A tryptophan projects from a helix of the target, an endonuclease domain-containing protein from Pseudomonadota, shown here as what may be a single domain. Around it lies a binding site that combines hydrophobic side chains with acidic residues and several arginines. The binder is a 68-residue miniprotein that presents two helices to this surface.

Target sequence: MAAPRRARAKRMRREPTEAEKLFWWEIRDRRLEGHKFKRQYLVAGYIADFVCLERKLIIELDGGQHSETTEYDAKRSADLQVHGFRVLRIWNAEIFKNMEGVIDAVLAELGSSSPSPSP

Starting binder: MSLEEELEDVEIIAGMVYYYAKILIRYKRDLENGASEEDIRELEQSLIDSIRELEEAIKEFVEALRSQ

Folding the sequences together gives this model.
Amino acid sequence: MAAPRRARAKRMRREPTEAEKLFWWEIRDRRLEGHKFKRQYLVAGYIADFVCLERKLIIELDGGQHSETTEYDAKRSADLQVHGFRVLRIWNAEIFKNMEGVIDAVLAELGSSSPSPSP
Amino acid sequence: MSLEEELEDVEIIAGMVYYYAKILIRYKRDLENGASEEDIRELEQSLIDSIRELEEAIKEFVEALRSQ
Repeated sequence: MAAPRRARAKRMRREPTEAEKLFWWEIRDRRLEGHKFKRQYLVAGYIADFVCLERKLIIELDGGQHSETTEYDAKRSADLQVHGFRVLRIWNAEIFKNMEGVIDAVLAELGSSSPSPSP
Repeated sequence: MSLEEELEDVEIIAGMVYYYAKILIRYKRDLENGASEEDIRELEQSLIDSIRELEEAIKEFVEALRSQ
């Protein structure tokens, strides 16, 4: 029975990575209404899980662990807002339980964002 | 672990199985661009691994039920 407990701990450690991978497969290559997303991209000094630069939308997958202080989170949000970015936070579990609802929420945010000036 | 926690493990892994399978079907049916043979092999392996993990999670859930 030791193997089932080790397998569970291993699953818990890989869940955030799997959520990022599955979500990326759903949005990569302009799959989401032609919008371009970048993965693990530096924005205003912070690493964003996913970002659509044209629509200034950042998507963050959250596993419920917070290693950052509240002051850090507030500063990060303010810095991103100054640069015009909106942040949508998604629980990792929602990726596995309700990907369709996650995609609907992302599309709603893309439709409500002010576009960047045209090239 | 509580029964609810054991069931949530099953739900999450079943989701992994389901979505990896959907992605693979998409490549076979819709001829999706941008995926290499290596990407497809990685997805196939992830699906296989998730199926193995689902079996283990289900066994753990059944054992938890029996201990109630």

All structures and binding changes described here are computational predictions rather than experimental observations. Each mutant is compared with the parent sequence, the best design up to that point, which is retained unless a mutant improves on it.

## Glycine at position 39

The binder is changed by glycine in place of Asp39, a second-helix residue that rests against the target's Trp25. What follows for predicted binding is impairment. Glycine only grazes the indole ring, and nearby binder residues Glu32, Gly34 and Ala35 lose their contacts with the target's Arg31, Arg28 and Trp25, respectively. Removing the side chain may leave this end of the binder poorly supported.

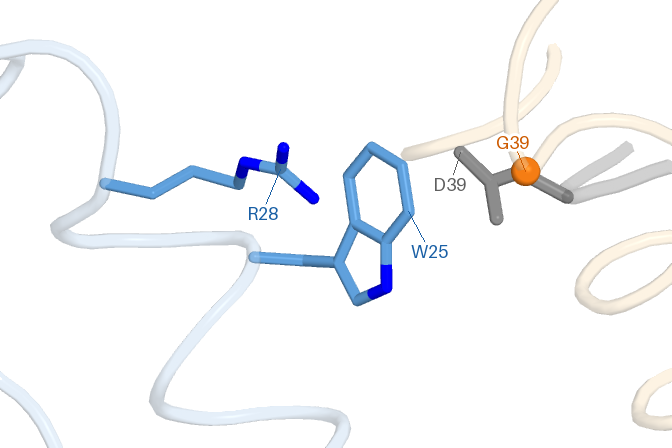
Glycine in place of Asp39 near Trp25 and Arg28, with the old side chain in gray, the new residue in orange and target residues in blue. Throughout, dashed lines are the polar contacts of just the one model drawn; some don't hold up in repeat predictions, and the text doesn't count them.

## Serine at position 39

Serine in place of Asp39 puts a small, neutral side chain in the same spot beside the target's Trp25. Versus the parent sequence, this mutant is probably the weaker binder. Serine preserves the tryptophan contact, yet the same loop contacts disappear as with glycine. Both results suggest that aspartate contributes more than packing, perhaps a negative charge near the target's arginines.

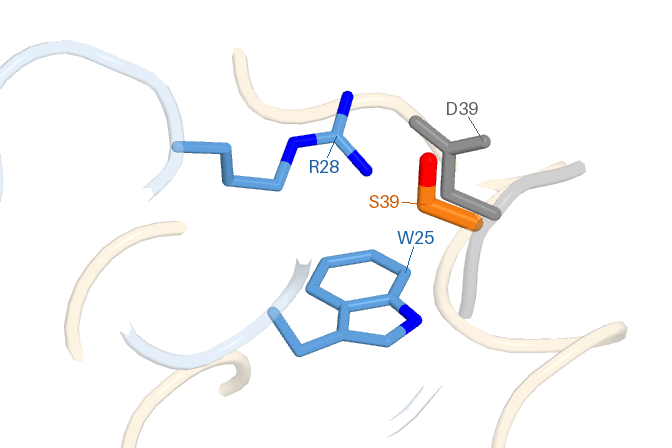
Serine in place of Asp39 near the target's Trp25 and Arg28, with the parent binder laid onto the new pose.

## Threonine at position 50

Ser50, in the binder's second helix, lies just within reach of the target's Arg14. The model suggests that threonine in place of Ser50 hinders recognition of the target. Threonine gains a hydrogen bond to Arg14, but binder Gly34 and Ala35 lose contact with the target. The new bond may come at the price of a shifted pose.

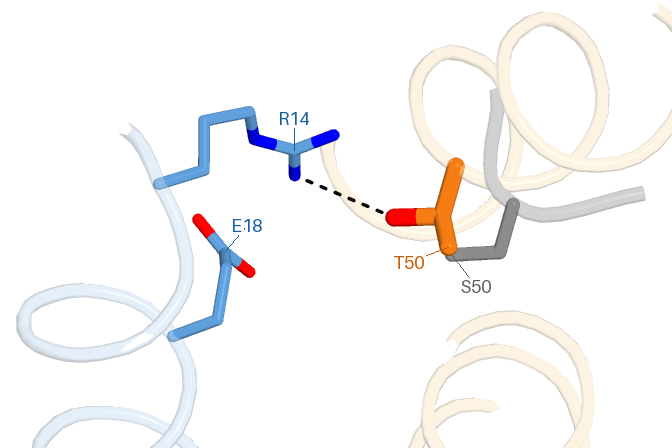
Threonine in place of Ser50, with the target's Arg14 and Glu18.

## Histidine at position 26

The next mutation is histidine in place of Arg26. This first-helix arginine forms a salt bridge with the target's Glu26 and a hydrogen bond to its Trp25 backbone, while lying against the like-charged Arg31. The predicted consequence is impaired binding. Histidine makes no lasting contact, presumably because it is too short and too weakly charged to engage the glutamate.

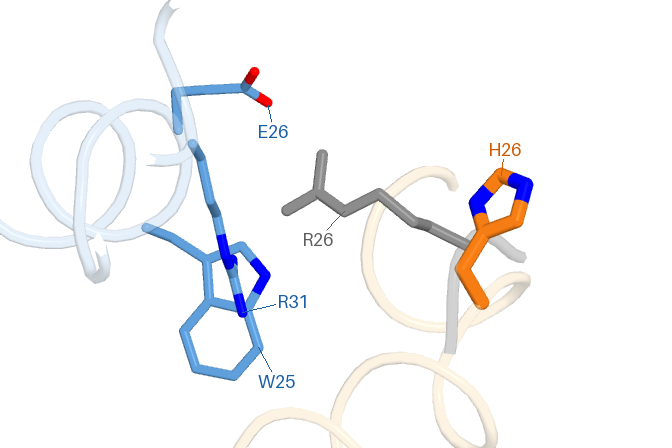
Histidine in place of Arg26, with the target's Trp25, Glu26 and Arg31.

## Valine at position 23

Valine in place of Ile23 shortens a first-helix side chain that lies against the target's Trp25. This mutant probably binds as well as the parent sequence, and it is not carried forward. Valine still meets the ring, so a smaller branched residue seems sufficient. Binder Glu32 and Gly34 lose their contacts here too, which cautions against blaming those losses alone for earlier outcomes.

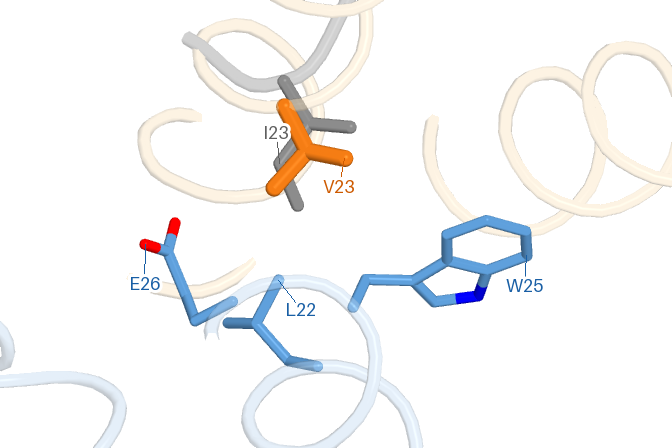
Valine in place of Ile23, with the target's Leu22, Trp25 and Glu26.

## Serine at position 12

Ile12, in the binder's first helix, contacts the target's Glu15 and Phe96. According to the model, serine in place of Ile12 hinders recognition. Serine only brushes these residues and the target's Lys97. A small hydroxyl-bearing side chain probably cannot cover the phenylalanine ring as isoleucine does.

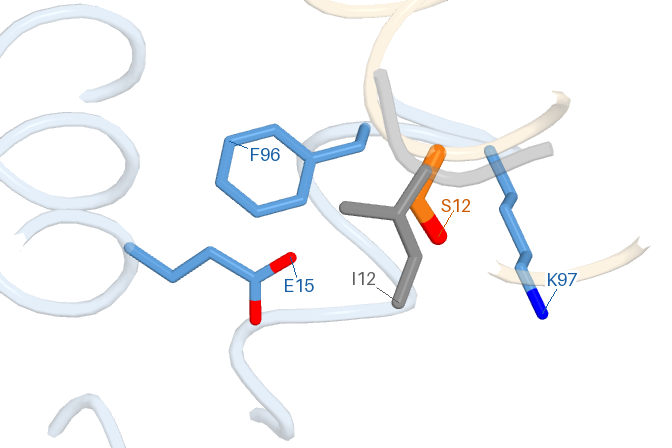
Serine in place of Ile12, with the target's Glu15, Phe96 and Lys97.

## Tyrosine at position 43

The binder is changed by tyrosine in place of Leu43, a second-helix residue in contact with the target's Trp25. Predicted binding is impaired. Tyrosine lies against the target's Lys21 instead, and binder Tyr19 loses its hydrogen bonds to the target's Met99 and Glu100. The ring may be too bulky for the space leucine occupies.

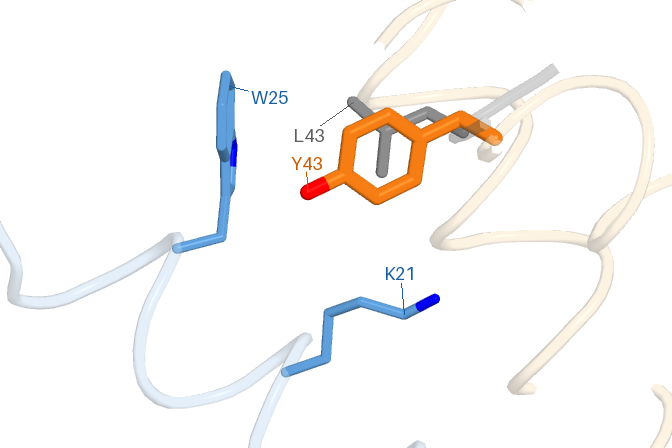
Tyrosine in place of Leu43, with the target's Lys21 and Trp25.

## Phenylalanine at position 18

Phenylalanine in place of Tyr18 removes a hydroxyl from a first-helix residue that has only marginal contact with the target's Glu100. The mutant is predicted to be a much weaker binder than the parent sequence. The model cannot place it reliably on the target, and the slight original contact does not explain so large an effect.

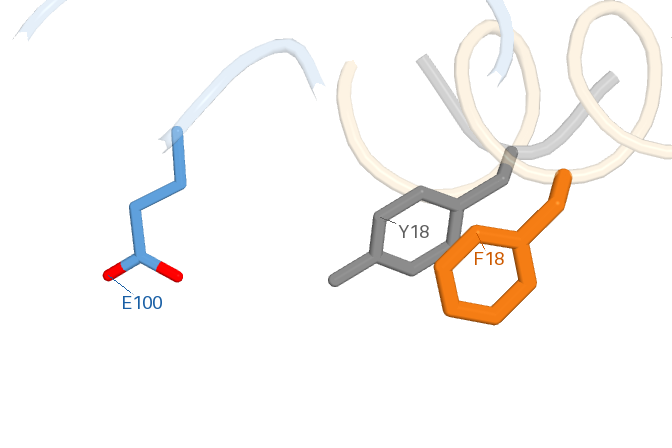
Phenylalanine in place of Tyr18, with the target's Glu100.

## Lysine at position 8

Glu8, early in the binder's first helix, pairs with the target's Lys97. The model suggests that lysine in place of Glu8 hinders recognition. The salt bridge gives way to two neighbouring positive charges, whose repulsion is the likely cause.

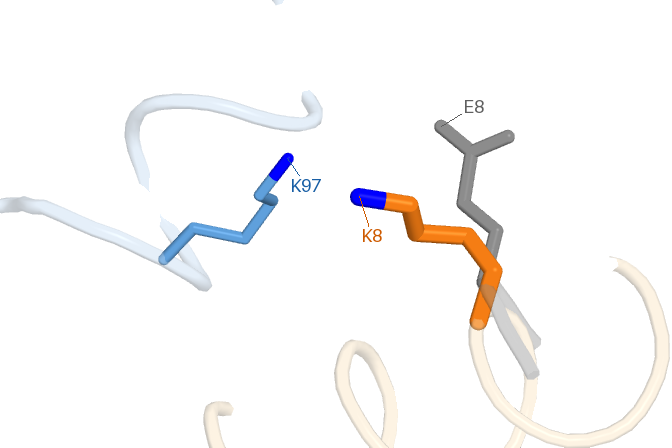
Lysine in place of Glu8, with the target's Lys97.

## Leucine at position 9

Leucine in place of Asp9 alters a first-helix residue that forms salt bridges with the target's Arg8 and Arg11. What follows in the model is impaired binding. Leucine merely skims these arginines and the target's Met12, apparently offering too little hydrophobic contact to replace the ionic pairing.

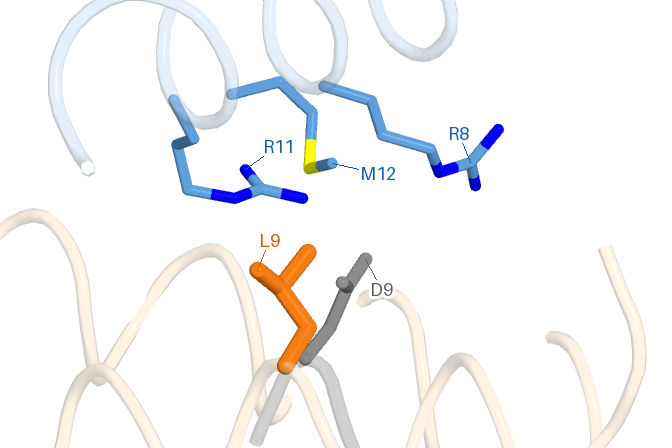
Leucine in place of Asp9, with the target's Arg8, Arg11 and Met12.

## Isoleucine at position 16

Isoleucine in place of Met16 changes a first-helix residue lying against the target's Glu18 and Phe96. Versus the parent sequence, this mutant is probably the stronger binder, and it becomes the new parent. Isoleucine keeps those contacts and adds the target's Leu22, suggesting that a compact, branched side chain fills this hydrophobic patch better. Further along, binder Tyr27 takes over from Arg26 in hydrogen bonding to the target's Trp25 backbone.

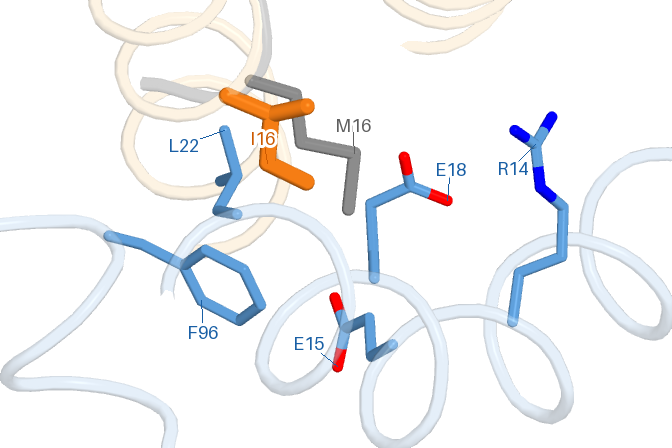
Isoleucine in place of Met16, with the target's Arg14, Glu15, Glu18, Leu22 and Phe96.

## Lysine at position 6

Glu6, near the start of the binder's first helix, forms a salt bridge with the target's Arg8. The model suggests that lysine in place of Glu6 severely hinders recognition. Lysine finds no stable partner, and its charge is probably unwelcome beside the target's arginine-rich amino terminus.

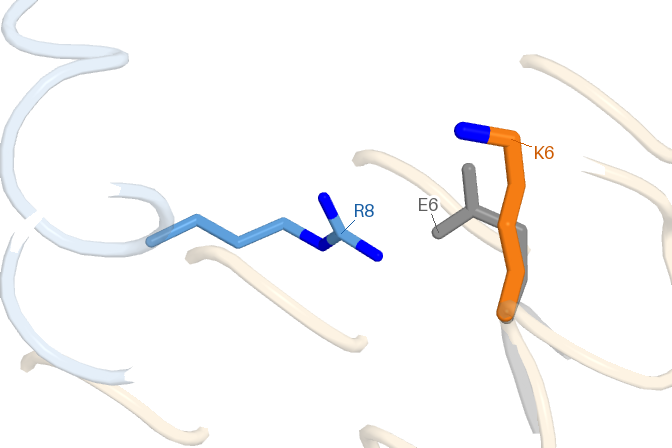
Lysine in place of Glu6, with the target's Arg8.

## Arginine at position 20

The binder is changed by arginine in place of Tyr20, a first-helix residue that hydrogen bonds to the target's Glu18 and rests on both Glu18 and Leu22. The predicted result is a large impairment, with no dependable bound structure. Although arginine could in principle pair with glutamate, the position may need an aromatic ring, and the target's nearby Lys21 may repel a positive charge.

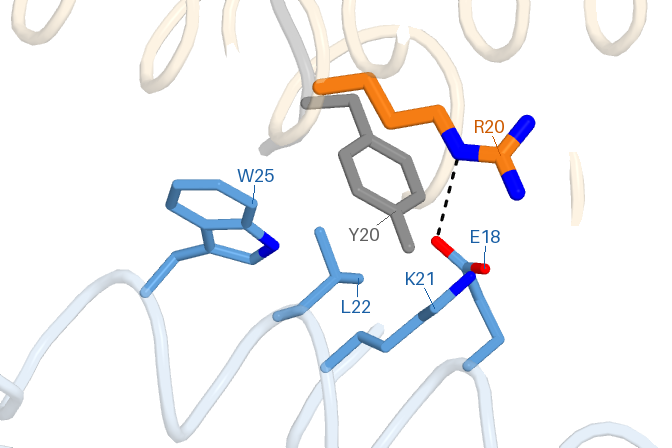
Arginine in place of Tyr20, with the target's Glu18, Lys21, Leu22 and Trp25.

## Lysine at position 56

Lysine in place of Glu56 reverses the charge of a second-helix residue that pairs with the target's Arg11 in the current parent. The mutant is probably an equally good binder, and the parent is kept. Lysine makes no persistent contact, and binder Glu6 and Glu60 lose their salt bridges to the target's Arg8. These particular pairings seem dispensable, so the effect of lysine at position 6 probably involves more than a lost bridge.

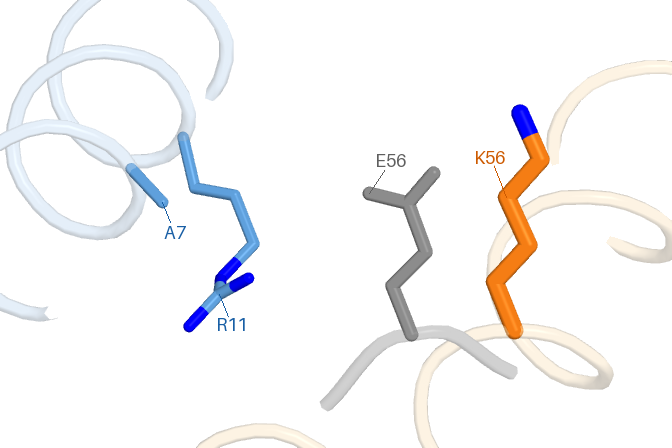
Lysine in place of Glu56, with the target's Ala7 and Arg11.

## Tryptophan at position 43

Binder Leu43 still lies against the target's Trp25 in this parent. The model suggests that tryptophan in place of Leu43 greatly hinders recognition. No trustworthy pose emerges, so the cause is uncertain, but crowding by a large ring would agree with the tyrosine result.

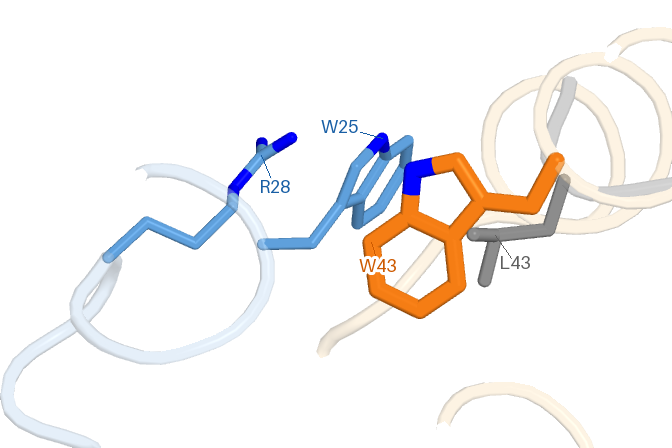
Tryptophan in place of Leu43, laid onto the parent's pose, with the target's Trp25 and Arg28.

## Glutamine at position 19

The binder is changed by glutamine in place of Tyr19. This first-helix tyrosine contacts the target's Leu22, Phe96, Met99 and Glu100, hydrogen bonding to Glu100 and the Met99 backbone. What follows for predicted binding is enhancement, and the mutant becomes the parent sequence. Glutamine retains the Leu22 and Phe96 contacts and hydrogen bonds to the Phe96 backbone instead. The slimmer side chain may let the helix seat more closely, outweighing the tyrosine's lost contacts and the loss of the salt bridge from binder Glu8 to the target's Lys97.

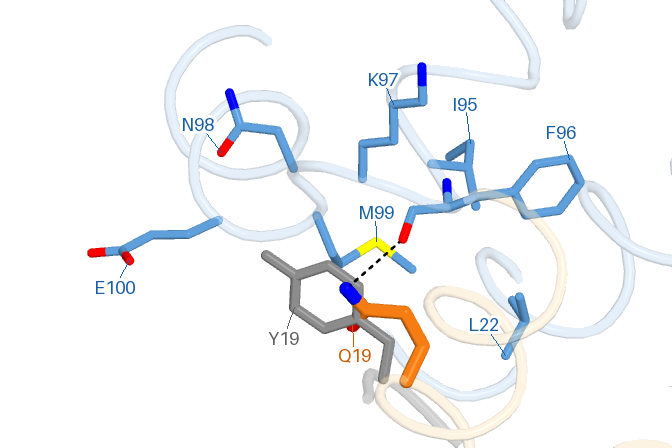
Glutamine in place of Tyr19, with the target's Leu22 and the stretch from Ile95 to Glu100.

## Tryptophan at position 20

Tryptophan in place of Tyr20 enlarges the binder ring that meets the target's Glu18 and Leu22. This mutant probably binds about as well as the parent sequence, which is retained. Tryptophan keeps the Glu18 hydrogen bond and also reaches the target's Lys21 and Trp25, while binder Ile16 loses Leu22 and Asp39 loses a salt bridge to the target's Arg28. Gains and losses may cancel. Taken with arginine, this points to a preference for an aromatic hydrogen-bond donor.

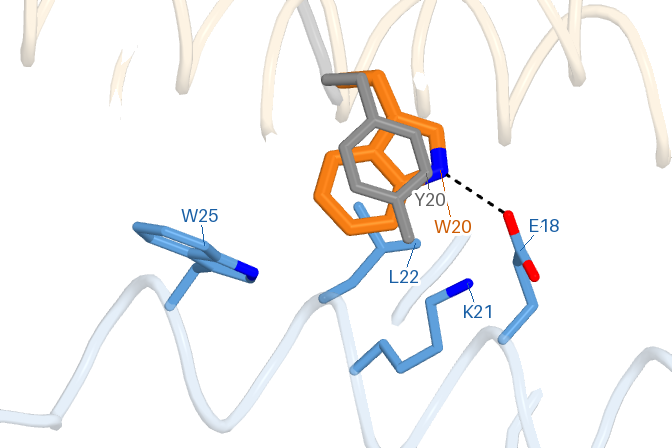
Tryptophan in place of Tyr20, with the target's Glu18, Lys21, Leu22 and Trp25.

## Tyrosine at position 43 in a different parent

Tyrosine in place of Leu43, beside the target's Trp25, is now tested in the binder carrying Ile16 and Gln19. The model suggests that it severely hinders recognition. Tyrosine touches the target's Lys21 and Trp25 and hydrogen bonds to the Lys21 backbone, but binder Ile16 and Ile23 lose contact with the target's Leu22. The ring may prop the first helix away from that patch, consistent with poor tolerance of bulk in every mutant at this position.

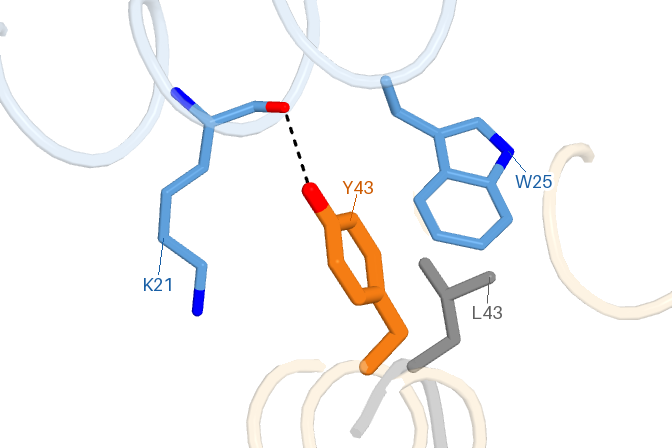
Tyrosine in place of Leu43 in the later parent, with the target's Lys21 and Trp25.

## The resulting design and the target's preferences

The best design carries isoleucine in place of Met16 and glutamine in place of Tyr19. It is predicted to bind far better than the starting binder, with a confidently modelled interface.

Final binder: MSLEEELEDVEIIAGIVYQYAKILIRYKRDLENGASEEDIRELEQSLIDSIRELEEAIKEFVEALRSQ

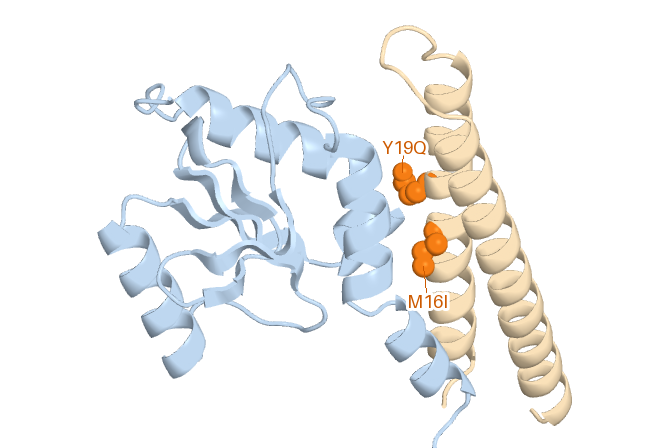
The final complex, with the target in pale blue, the binder in pale orange and the side chains that differ from the start as orange spheres.

The predictions favor a first helix that covers the target's Leu22 and Phe96, using a hydrophobic residue at binder position 12, isoleucine at 16, and glutamine at 19 to reach the Phe96 backbone. Position 20 suits tyrosine or tryptophan, either of which donates a hydrogen bond to the target's Glu18. The target's Trp25 is best surrounded by isoleucine or valine at binder position 23, Tyr27, and a leucine at 43.

Around this core, the predictions favor complementary charges: binder Arg26 against the target's Glu26, Asp39 beside its Arg28, and Glu6 toward its basic amino terminus, where the final partner is Arg5. Acidic residues are also preferred at binder positions 8 and 9 in the starting design, although neither keeps a steady contact in the final one. The changes to avoid are large aromatic rings at 43, positive charge at 6, 8 or 20, and small neutral residues at 12 or 39. Tyr18 and Ser50 are also best retained, though their own contacts do not show why.